# Meeting Ribonuclease VapC: A Binder Worked Through Residue by Residue

The target is ribonuclease VapC, a bacterial protein.

Target sequence: MHSRVASLHARQVTGERVSPALVDTDILINFLRGRESARAFLAALSDQETPHVSVVSVAELYAGMRPSEEVATRDLIDCMVVLPITSEIAELAGRLKQETKGYALELDDCFIAATALIHSLRLATKNTRHYPFEDLDVTSPGNL

Starting binder sequence: MSDELRRILLRLMIELGPEEYSEDASAEEIEEALERVNEENGTSYTLEELMEPGIPEDFFERYERLRREAER

Co-folded model of the target and the binder:
Amino acid sequence: MHSRVASLHARQVTGERVSPALVDTDILINFLRGRESARAFLAALSDQETPHVSVVSVAELYAGMRPSEEVATRDLIDCMVVLPITSEIAELAGRLKQETKGYALELDDCFIAATALIHSLRLATKNTRHYPFEDLDVTSPGNL
Amino acid sequence: MSDELRRILLRLMIELGPEEYSEDASAEEIEEALERVNEENGTSYTLEELMEPGIPEDFFERYERLRREAER
């Protein structure tokens, strides 16, 4: 009893809190399409804290969804913390776009990266090639 | 809605899967999924308790309809 409680306090005091995740569009699409690796990854990302999602990903989900997917899409988003594009995020996204001209990256990816950076979130995505930003903490589902 | 409730709702959606969440689950399957989610998280929420904080309206309307049909 005492050692277990002391261990919990020590972990919290010294501890490596895993940063909450900002979940990229591709993970959410794959989950909604029934892919087990995305389901398992989203379960892991939500084990201790509610995951976050950018309004950019919300727009992408609605733009790409089938009519039959609308209920699950809306409800999935409602179970997450939705983050808006602020002027600070927009400015950083523009700077990231400028810095990566040789990579031909889309501005939408830059908005998502900037959101993760400004909010100090881990970006959870299957498409790590879309985020060649050294300061960004990126995680992806493992193949198990 | 509290962070815990939102997370538990997400866990329920993950447990059911998107097809069963949207259309295919019976009321019994939904209730069993919630029981498993509660056990995994050390919680004891009912679907009614999850309804109050802004739970997705369409999901609860479907669950309520299925529950009443199962009671006949």

Everything said here about structure and binding is computed by structure prediction, and none of it has been measured at the bench.

## The middle of helix 1

If we make Leu10Ile in the starting design, the first incumbent, do we lose affinity? Yes, predicted affinity falls, and the incumbent stays. Binder Leu10 sits mid-helix, against target Pro51 and Cys79. In the variant, Ile10 keeps Cys79 but trades Pro51 for Phe31, and the whole pose shifts. Arg11 gains a salt bridge with target Asp47, while Asp3 loses its backbone hydrogen bond to Thr50 and Arg7 loses one to the backbone of Ser46. Leucine and isoleucine are equally greasy, so the difference probably lies in side-chain shape.

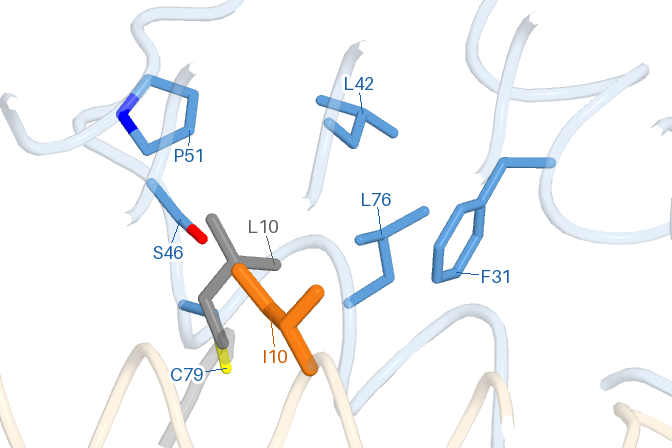
Close-up of Leu10Ile, with the old side chain in gray, the new one in orange and target residues, including Phe31, Pro51 and Cys79, in blue. These views use one predicted model apiece and draw its polar contacts as dashes; a bond that most other predictions lack is treated as absent in the text.

Suppose someone swapped in Leu9Phe. Would that be an upgrade for binding? Yes, a predicted upgrade, and Phe9 is carried forward in the new incumbent. Leu9, next door on helix 1, only grazes target Cys79, whereas Phe9 lies firmly against it. Arg11 exchanges its hydrogen bonds to Ser46 and the Ala43 backbone for a salt bridge with Asp47, and Ile14 now also touches Arg39. A plausible reason for the gain is that the larger aromatic ring covers more of the surface around Cys79.

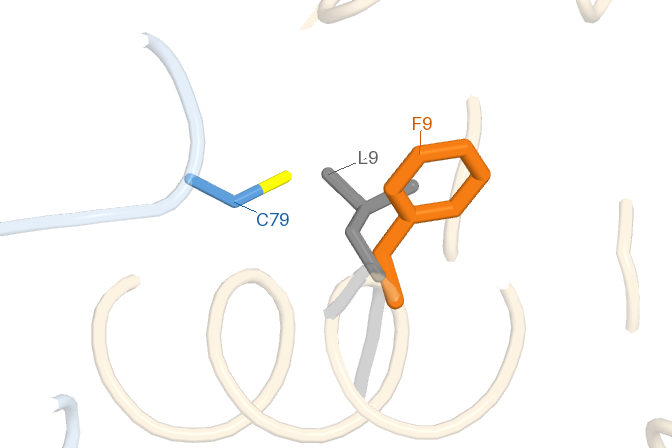
Close-up of Leu9Phe beside target Cys79.

## The start of helix 2, and the charged side of helix 1

Does Pro18Tyr impair binding of this binder to the target? Yes, binding is predicted to be badly impaired, so Pro18 stays. This proline opens helix 2 and nestles against target Phe31 and Leu32. Tyr18 keeps Leu32, leaves Phe31, and reaches Glu69 and Ala72 instead, with its side chain hydrogen-bonded to the backbone of Ser68. On paper that is a richer set of contacts, so the contacts do not explain the size of the loss.

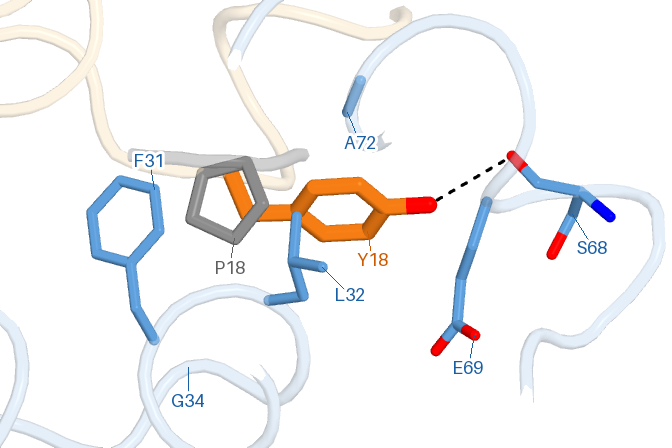
Close-up of Pro18Tyr, with target residues including Phe31, Leu32, Ser68, Glu69 and Ala72.

Is Arg7Glu a neutral change as far as binding goes? No, it is predicted to be strongly detrimental, and the incumbent keeps Arg7. From helix 1, the arginine side chain hydrogen-bonds to the backbone of target Ser46 and Asp47 and lies along Gln48 and Glu49. With glutamate there, the prediction no longer settles on a trustworthy arrangement, so no new contacts can be described. The likely trouble is charge: an acidic side chain replaces a basic one beside Asp47 and Glu49, which are acidic themselves.

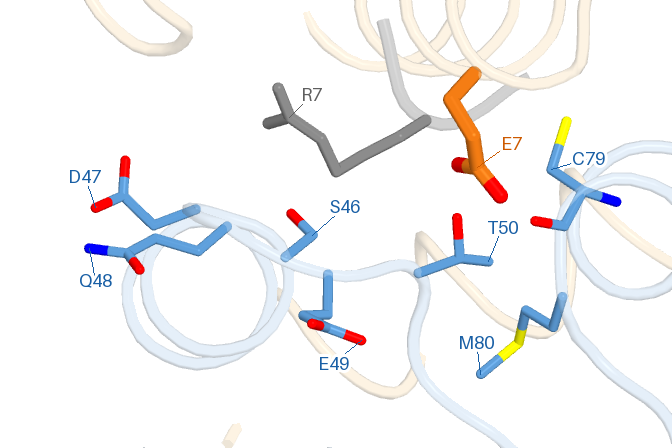
Close-up of Arg7Glu, with the variant laid onto the earlier design's pose and target residues including Asp47, Gln48 and Glu49.

## Helix 3, helix 2 and the loop at position 55

Could you kindly advise me whether Asn41Asp weakens or strengthens the grip of this binder on the target? Neither; the predicted grip is essentially unchanged, and the incumbent stands. Asn41, on helix 3, has only marginal contact with target Asp47. Asp41 puts a second negative charge near that residue, which would ordinarily be unwelcome. Meanwhile Arg11 gains hydrogen bonds to Ser46 and to the backbone of Ala43, and these may offset any mild repulsion.

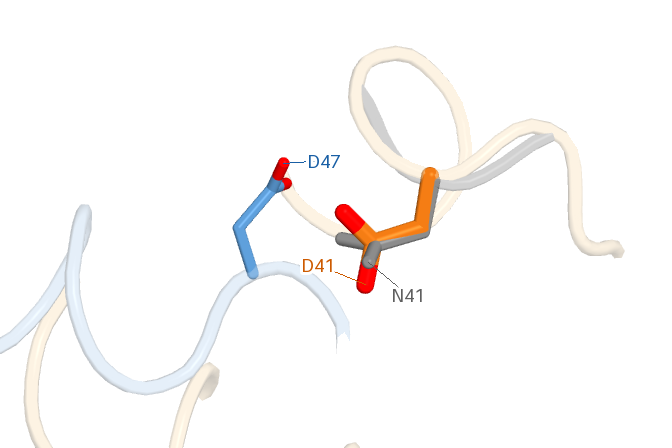
Close-up of Asn41Asp near target Asp47.

Tell me whether Tyr21Ile leaves the binder binding the target better or worse than the incumbent. Much worse, according to the prediction, so Tyr21 stays. This helix 2 tyrosine rests against target Ala72 and Asp75 and hydrogen-bonds to Asp75. Ile21 is left with a glancing touch on Asp75. Arg6, Arg7 and Arg11 all pick up contacts elsewhere, without rescuing the design. Isoleucine is greasy but has no polar group to offer Asp75, which probably accounts for part of the loss.

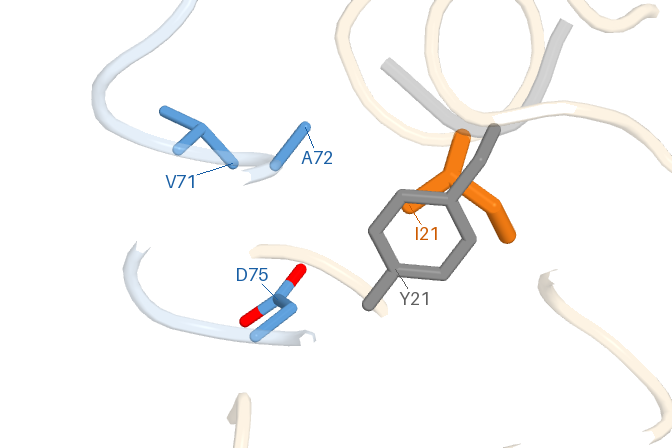
Close-up of Tyr21Ile, with target residues Val71, Ala72 and Asp75.

If we make Pro18Leu, do we lose affinity? Yes, predicted affinity falls, though less drastically than with tyrosine at this position, and Pro18 remains. Leu18 touches the same two target residues as the proline, Phe31 and Leu32. Around it, the backbones of Ile14 and Glu15 gain hydrogen bonds to Arg39, while the Ile14 side chain lets go of Arg39. Nothing in these contacts accounts for the decline.

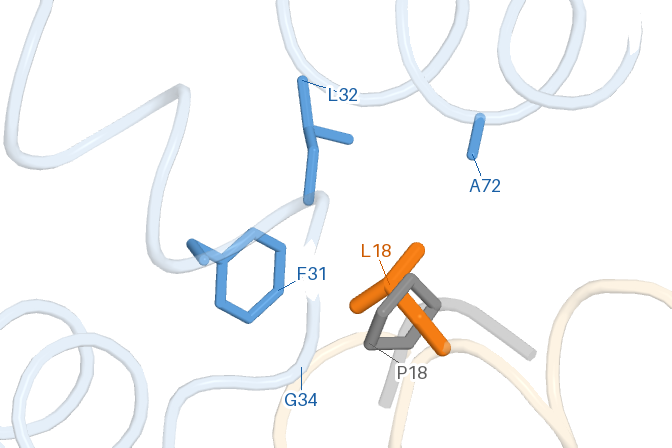
Close-up of Pro18Leu, with target residues Phe31, Leu32, Gly34 and Ala72.

Suppose someone swapped in Ile55Leu. Would that be an upgrade for binding? Yes, a predicted upgrade, and Leu55 joins Phe9 in the incumbent. Position 55 lies in a loop at the edge of the interface. Ile55 makes slight contact with target Asp78, and Leu55 makes equally slight contact with Cys79 instead. So small a change in contacts does not explain the gain. The two residues match in size and greasiness, which leaves shape as a possible but unproven factor.

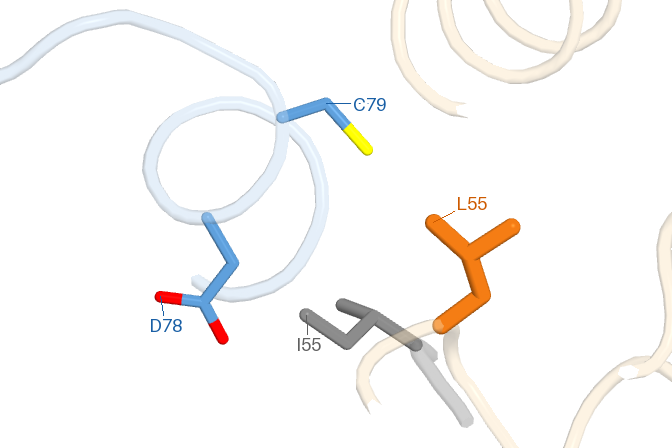
Close-up of Ile55Leu, with target residues Asp78 and Cys79.

Does Tyr21Asn impair binding of this binder to the target? Yes, binding is predicted to be severely impaired, and the incumbent keeps its tyrosine. Tyr21 still rests against target Ala72 and Asp75 and hydrogen-bonds to the latter. Asn21 holds on to nothing consistently. New contacts appear at the start of helix 1, where Asp3 and Arg6 engage Thr50 and the Arg6 side chain hydrogen-bonds to the Asp78 backbone, but they do not make up for it. Asparagine is polar yet much smaller than tyrosine, so polarity without the aromatic bulk seems not to be enough.

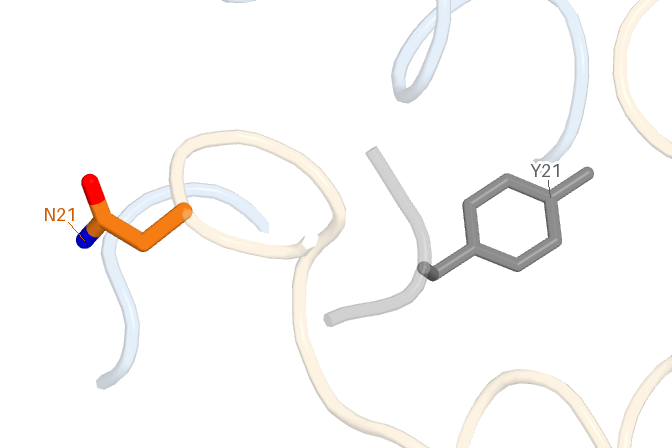
Close-up of Tyr21Asn, with the old binder laid onto the new pose and no target residue close enough to be drawn.

## The first turns of helix 1

Is the combination of Asp3Glu, Arg7His, Gly17Met and Pro18Ala a neutral change as far as binding goes? No, the set is predicted to be heavily detrimental, and none of it is kept. In the incumbent, Asp3 lightly touches target Thr50, Arg7 hydrogen-bonds to the backbone of Ser46 and Asp47 while lying along Gln48, Glu49 and Thr50, Gly17 brushes Phe31, and Pro18 sits against Phe31 and Leu32. For the variant, the modelled placement is too uncertain to read any contacts. Four changes arrive together, so the loss cannot be pinned on one of them.

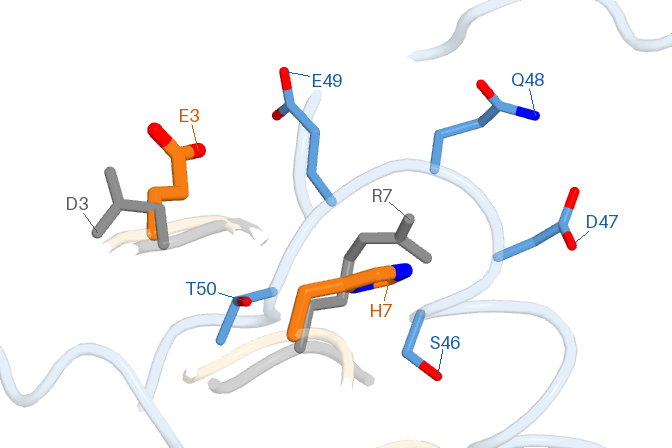
Close-up of Arg7His and Asp3Glu, with target residues Ser46, Asp47, Gln48, Glu49 and Thr50.

Could you kindly advise me whether Arg6Ile weakens or strengthens the grip of this binder on the target? It weakens it greatly, by prediction, and Arg6 stays. One place before Arg7 on helix 1, Arg6 lies against target Cys79. With isoleucine, no dependable binding arrangement emerges, so there is no new contact to compare. Isoleucine is greasy enough to sit near a cysteine, but it is shorter than arginine and uncharged, which suggests that length, charge or both matter here.

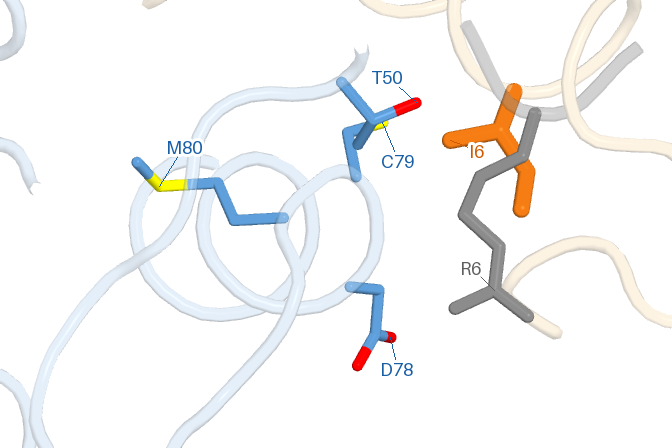
Close-up of Arg6Ile, with target residues Thr50, Asp78, Cys79 and Met80.

Tell me whether Asp3Leu leaves the binder binding the target better or worse than the incumbent. Neither; predicted binding looks about equal, and the incumbent keeps Asp3. The aspartate, near the start of helix 1, makes marginal contact with target Thr50. In the variant, the backbone of Leu3 hydrogen-bonds to Thr50. The backbones of Ile14 and Glu15 also gain hydrogen bonds to Arg39, as the Ile14 side chain gives up its own contact there. Since residue 3 meets Thr50 through its backbone, its side chain may matter little.

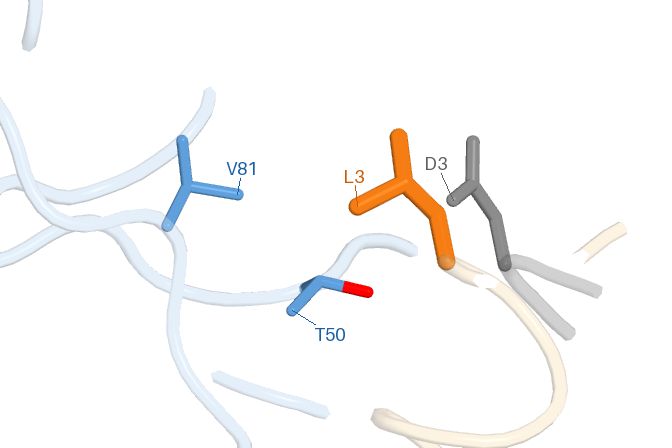
Close-up of Asp3Leu, with target residues Thr50 and Val81.

## Several regions together

If we make Asp3Ala, Arg11Trp, Pro18Ser and Leu55Phe in one step, do we lose affinity? Yes, predicted affinity falls a long way, and the incumbent is unchanged. Ala3 touches target Thr50 as lightly as Asp3 does. Arg11 has a salt bridge with Asp47 and a contact with Ser46; Trp11 rests on Asp47 and hydrogen-bonds to the Ser46 backbone, without the charge pairing. Ser18 swaps the proline's contact with Phe31 and Leu32 for one with Leu32 alone, plus hydrogen bonds to the backbone of Phe31, Leu32 and Gly34. Phe55 gains Asp75, Asp78 and Cys79, where Leu55 only skims Cys79. Which change does the damage cannot be told from this set.

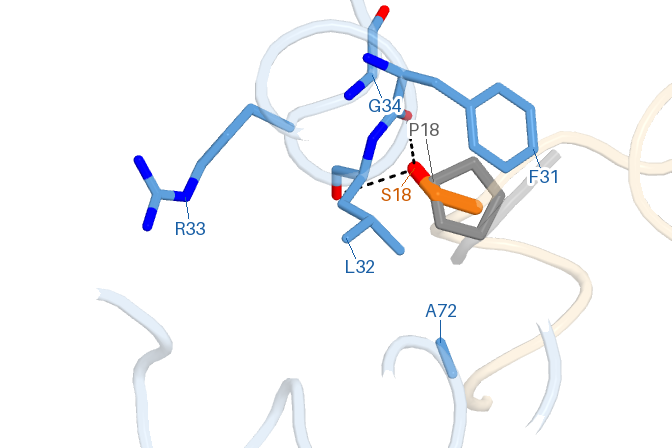
Close-up of Pro18Ser, with target residues including Phe31, Leu32, Gly34 and Ala72.

Suppose someone swapped in Arg7Lys, Glu15Gln, Pro18Ala and Asp58Met. Would that be an upgrade for binding? No, a steep predicted downgrade, and all four are dropped. Lys7 keeps a hydrogen bond to the target's Asp47 backbone but loses the one to Ser46 and the contacts along Gln48, Glu49 and Thr50. Glu15 only grazes Arg39, and Gln15 has no lasting contact. Ala18 still meets Phe31 and Leu32. On helix 5, Asp58 forms a salt bridge with target Arg74, which Met58 cannot do; it merely skims Val71. Phe9 also loses its hold on Cys79. Several useful contacts vanish at once, so their shares in the loss stay unknown.

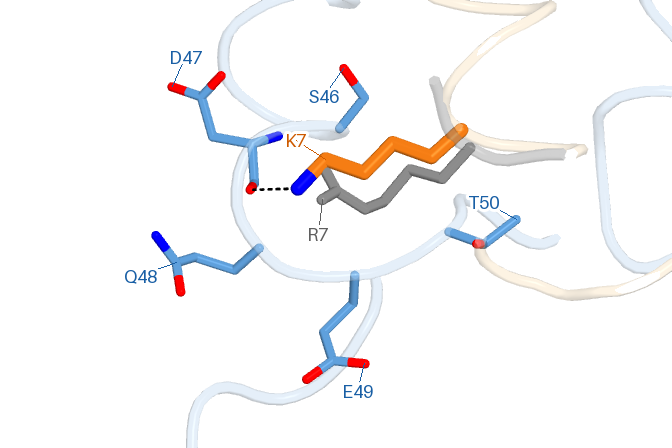
Close-up of Arg7Lys, with target residues Ser46, Asp47, Gln48, Glu49 and Thr50.

## Helix 2, the loop and the turn

Does Glu20Asn impair binding of this binder to the target? No; predicted binding is left intact, roughly level with the incumbent, which stays as it is. Glu20 is on helix 2, just before the important Tyr21, yet it has no stable contact with the target, and neither does Asn20. A side chain that does not meet the target would be expected to have little influence on binding.

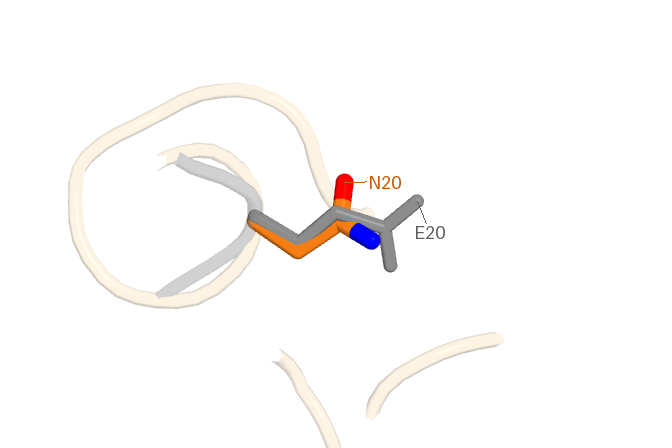
Close-up of Glu20Asn, with no target residue close enough to be drawn.

Is Leu55Glu a neutral change as far as binding goes? No, it is predicted to be detrimental, and Leu55 stays in the incumbent. The leucine makes light contact with target Cys79, while Glu55 ends up near Asp78. Hydrogen bonds do appear elsewhere, from the Asp3 backbone to Thr50, the Arg11 side chain to the Ala43 backbone and the Ile14 backbone to Arg39. The likely objection is two negative charges placed close together.

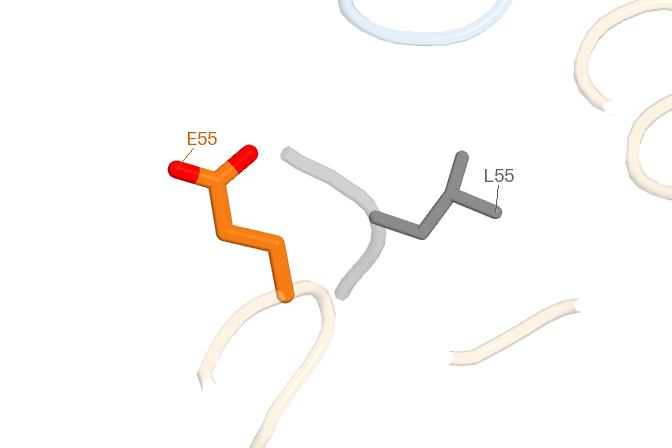
Close-up of Leu55Glu, with the old binder laid onto the new pose and no target residue close enough to be drawn.

Could you kindly advise me whether Arg6Ser, Arg7Lys, Glu15Arg and Asn41Asp together weaken or strengthen the grip of this binder on the target? They weaken it severely, by prediction, and the incumbent holds. Ser6 has only a faint touch on target Cys79, where Arg6 lies against it. Lys7 skims Gln48 and Thr50, with the arginine's hydrogen bonds to the Ser46 and Asp47 backbone gone. Arg15 grazes Arg39 much as Glu15 does, and Asp41 has no settled contact. The weakened contacts at positions 6 and 7 are suggestive, but the set does not separate them.

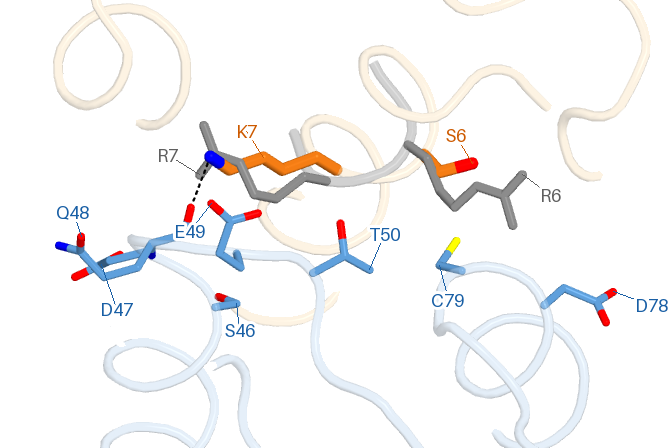
Close-up of Arg7Lys and Arg6Ser, with target residues including Ser46, Asp47, Gln48, Glu49, Thr50 and Cys79.

Tell me whether Gly17Gln leaves the binder binding the target better or worse than the incumbent. Much worse, according to the prediction, so Gly17 stays. This glycine sits in the short loop between helices 1 and 2 and barely meets target Phe31. Gln17 makes a fuller contact, with Arg39, yet the design suffers. Glycine has no side chain, so the added bulk may not suit this tight turn.

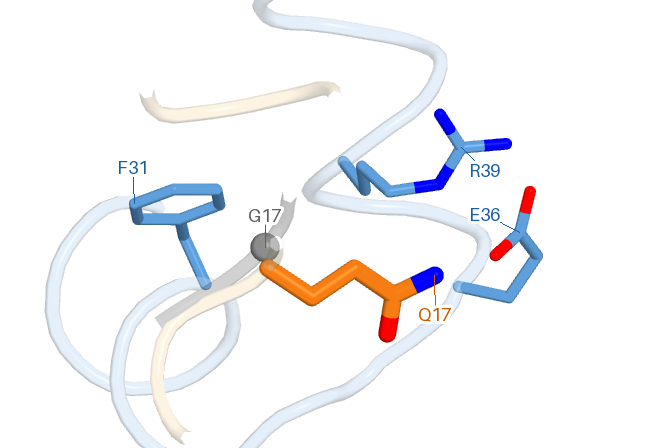
Close-up of Gly17Gln, with target residues Phe31, Glu36 and Arg39.

If we make Arg11Leu, Pro18Ile, Pro56Gly and Arg72Gln together, do we lose affinity? No, we are predicted to gain it, and all four enter the incumbent. Leu11 keeps the contact with target Ser46 but gives up the salt bridge with Asp47. Ile18 stays on Leu32 and exchanges Phe31 for Ala72. Gly56, in the loop, only grazes Asp75, where Pro56 rests on it. Residue 72, near the chain's end, has no stable contact before or after. The backbones of Asp3, Ile14 and Glu15 gain hydrogen bonds, the first to Thr50 and the others to Arg39. The gain belongs to the set, and no single member can claim it.

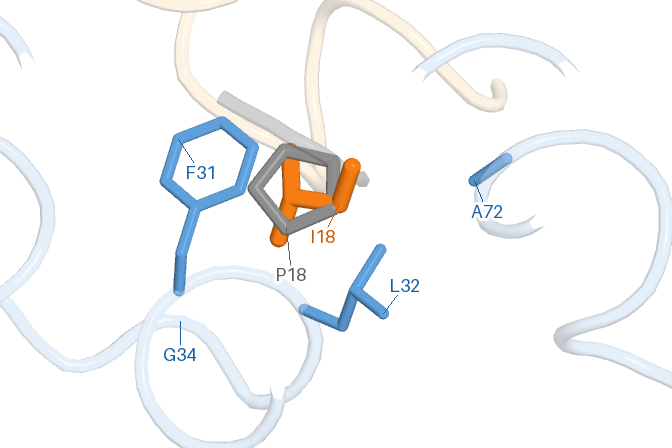
Close-up of Pro18Ile, with target residues Phe31, Leu32, Gly34 and Ala72.

## The best design

That last variant is the overall best, and its predicted binding is far better than the starting design's. It carries Leu9Phe, Arg11Leu, Pro18Ile, Ile55Leu, Pro56Gly and Arg72Gln.

Final binder sequence: MSDELRRIFLLLMIELGIEEYSEDASAEEIEEALERVNEENGTSYTLEELMEPGLGEDFFERYERLRREAEQ

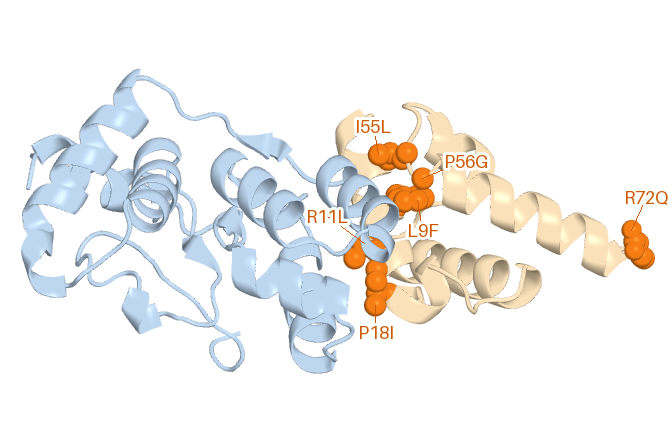
The whole final complex, with the target in pale blue, the binder in pale orange and the side chains that differ from the start as orange spheres.

## What this target wants from a binder

The predictions favor a helix 1 that is basic near its start and greasy through its middle. Arginine is preferred at 6 and 7. Losing the charge at 6 or reversing it at 7 is costly in single substitutions, while lysine or histidine at 7 appears only in failing groups, so those two are less certain. Phenylalanine at 9 and leucine at 10 suit the area around target Cys79. Met13 and Ile14, never varied here, rest against a greasy patch that includes Phe31.

On helix 2, the predictions favor tyrosine at 21, which offers both aromatic bulk and a polar group for Asp75; isoleucine and asparagine each lack one of these, and both fail badly. Position 18 resists a simple rule. Tyrosine and leucine lose to proline there, yet isoleucine belongs to the best design, with three companions that blur its contribution. Position 11 is similarly open: arginine's salt bridge with Asp47 looks useful, but leucine sits in the winning set.

At loop position 55, leucine is favored over isoleucine and glutamate. Gly17 is best left alone. Positions 3, 20 and 41 tolerate the single substitutions tried, which makes them reasonable places to adjust other properties.

What the predictions advise against most clearly is new negative charge at positions 7 and 55, close to the target's own acidic residues, although Asn41Asp shows that a peripheral site can bear it. They also caution against judging a substitution by its contacts alone, since Pro18Tyr and Gly17Gln both gain contacts and still fare much worse.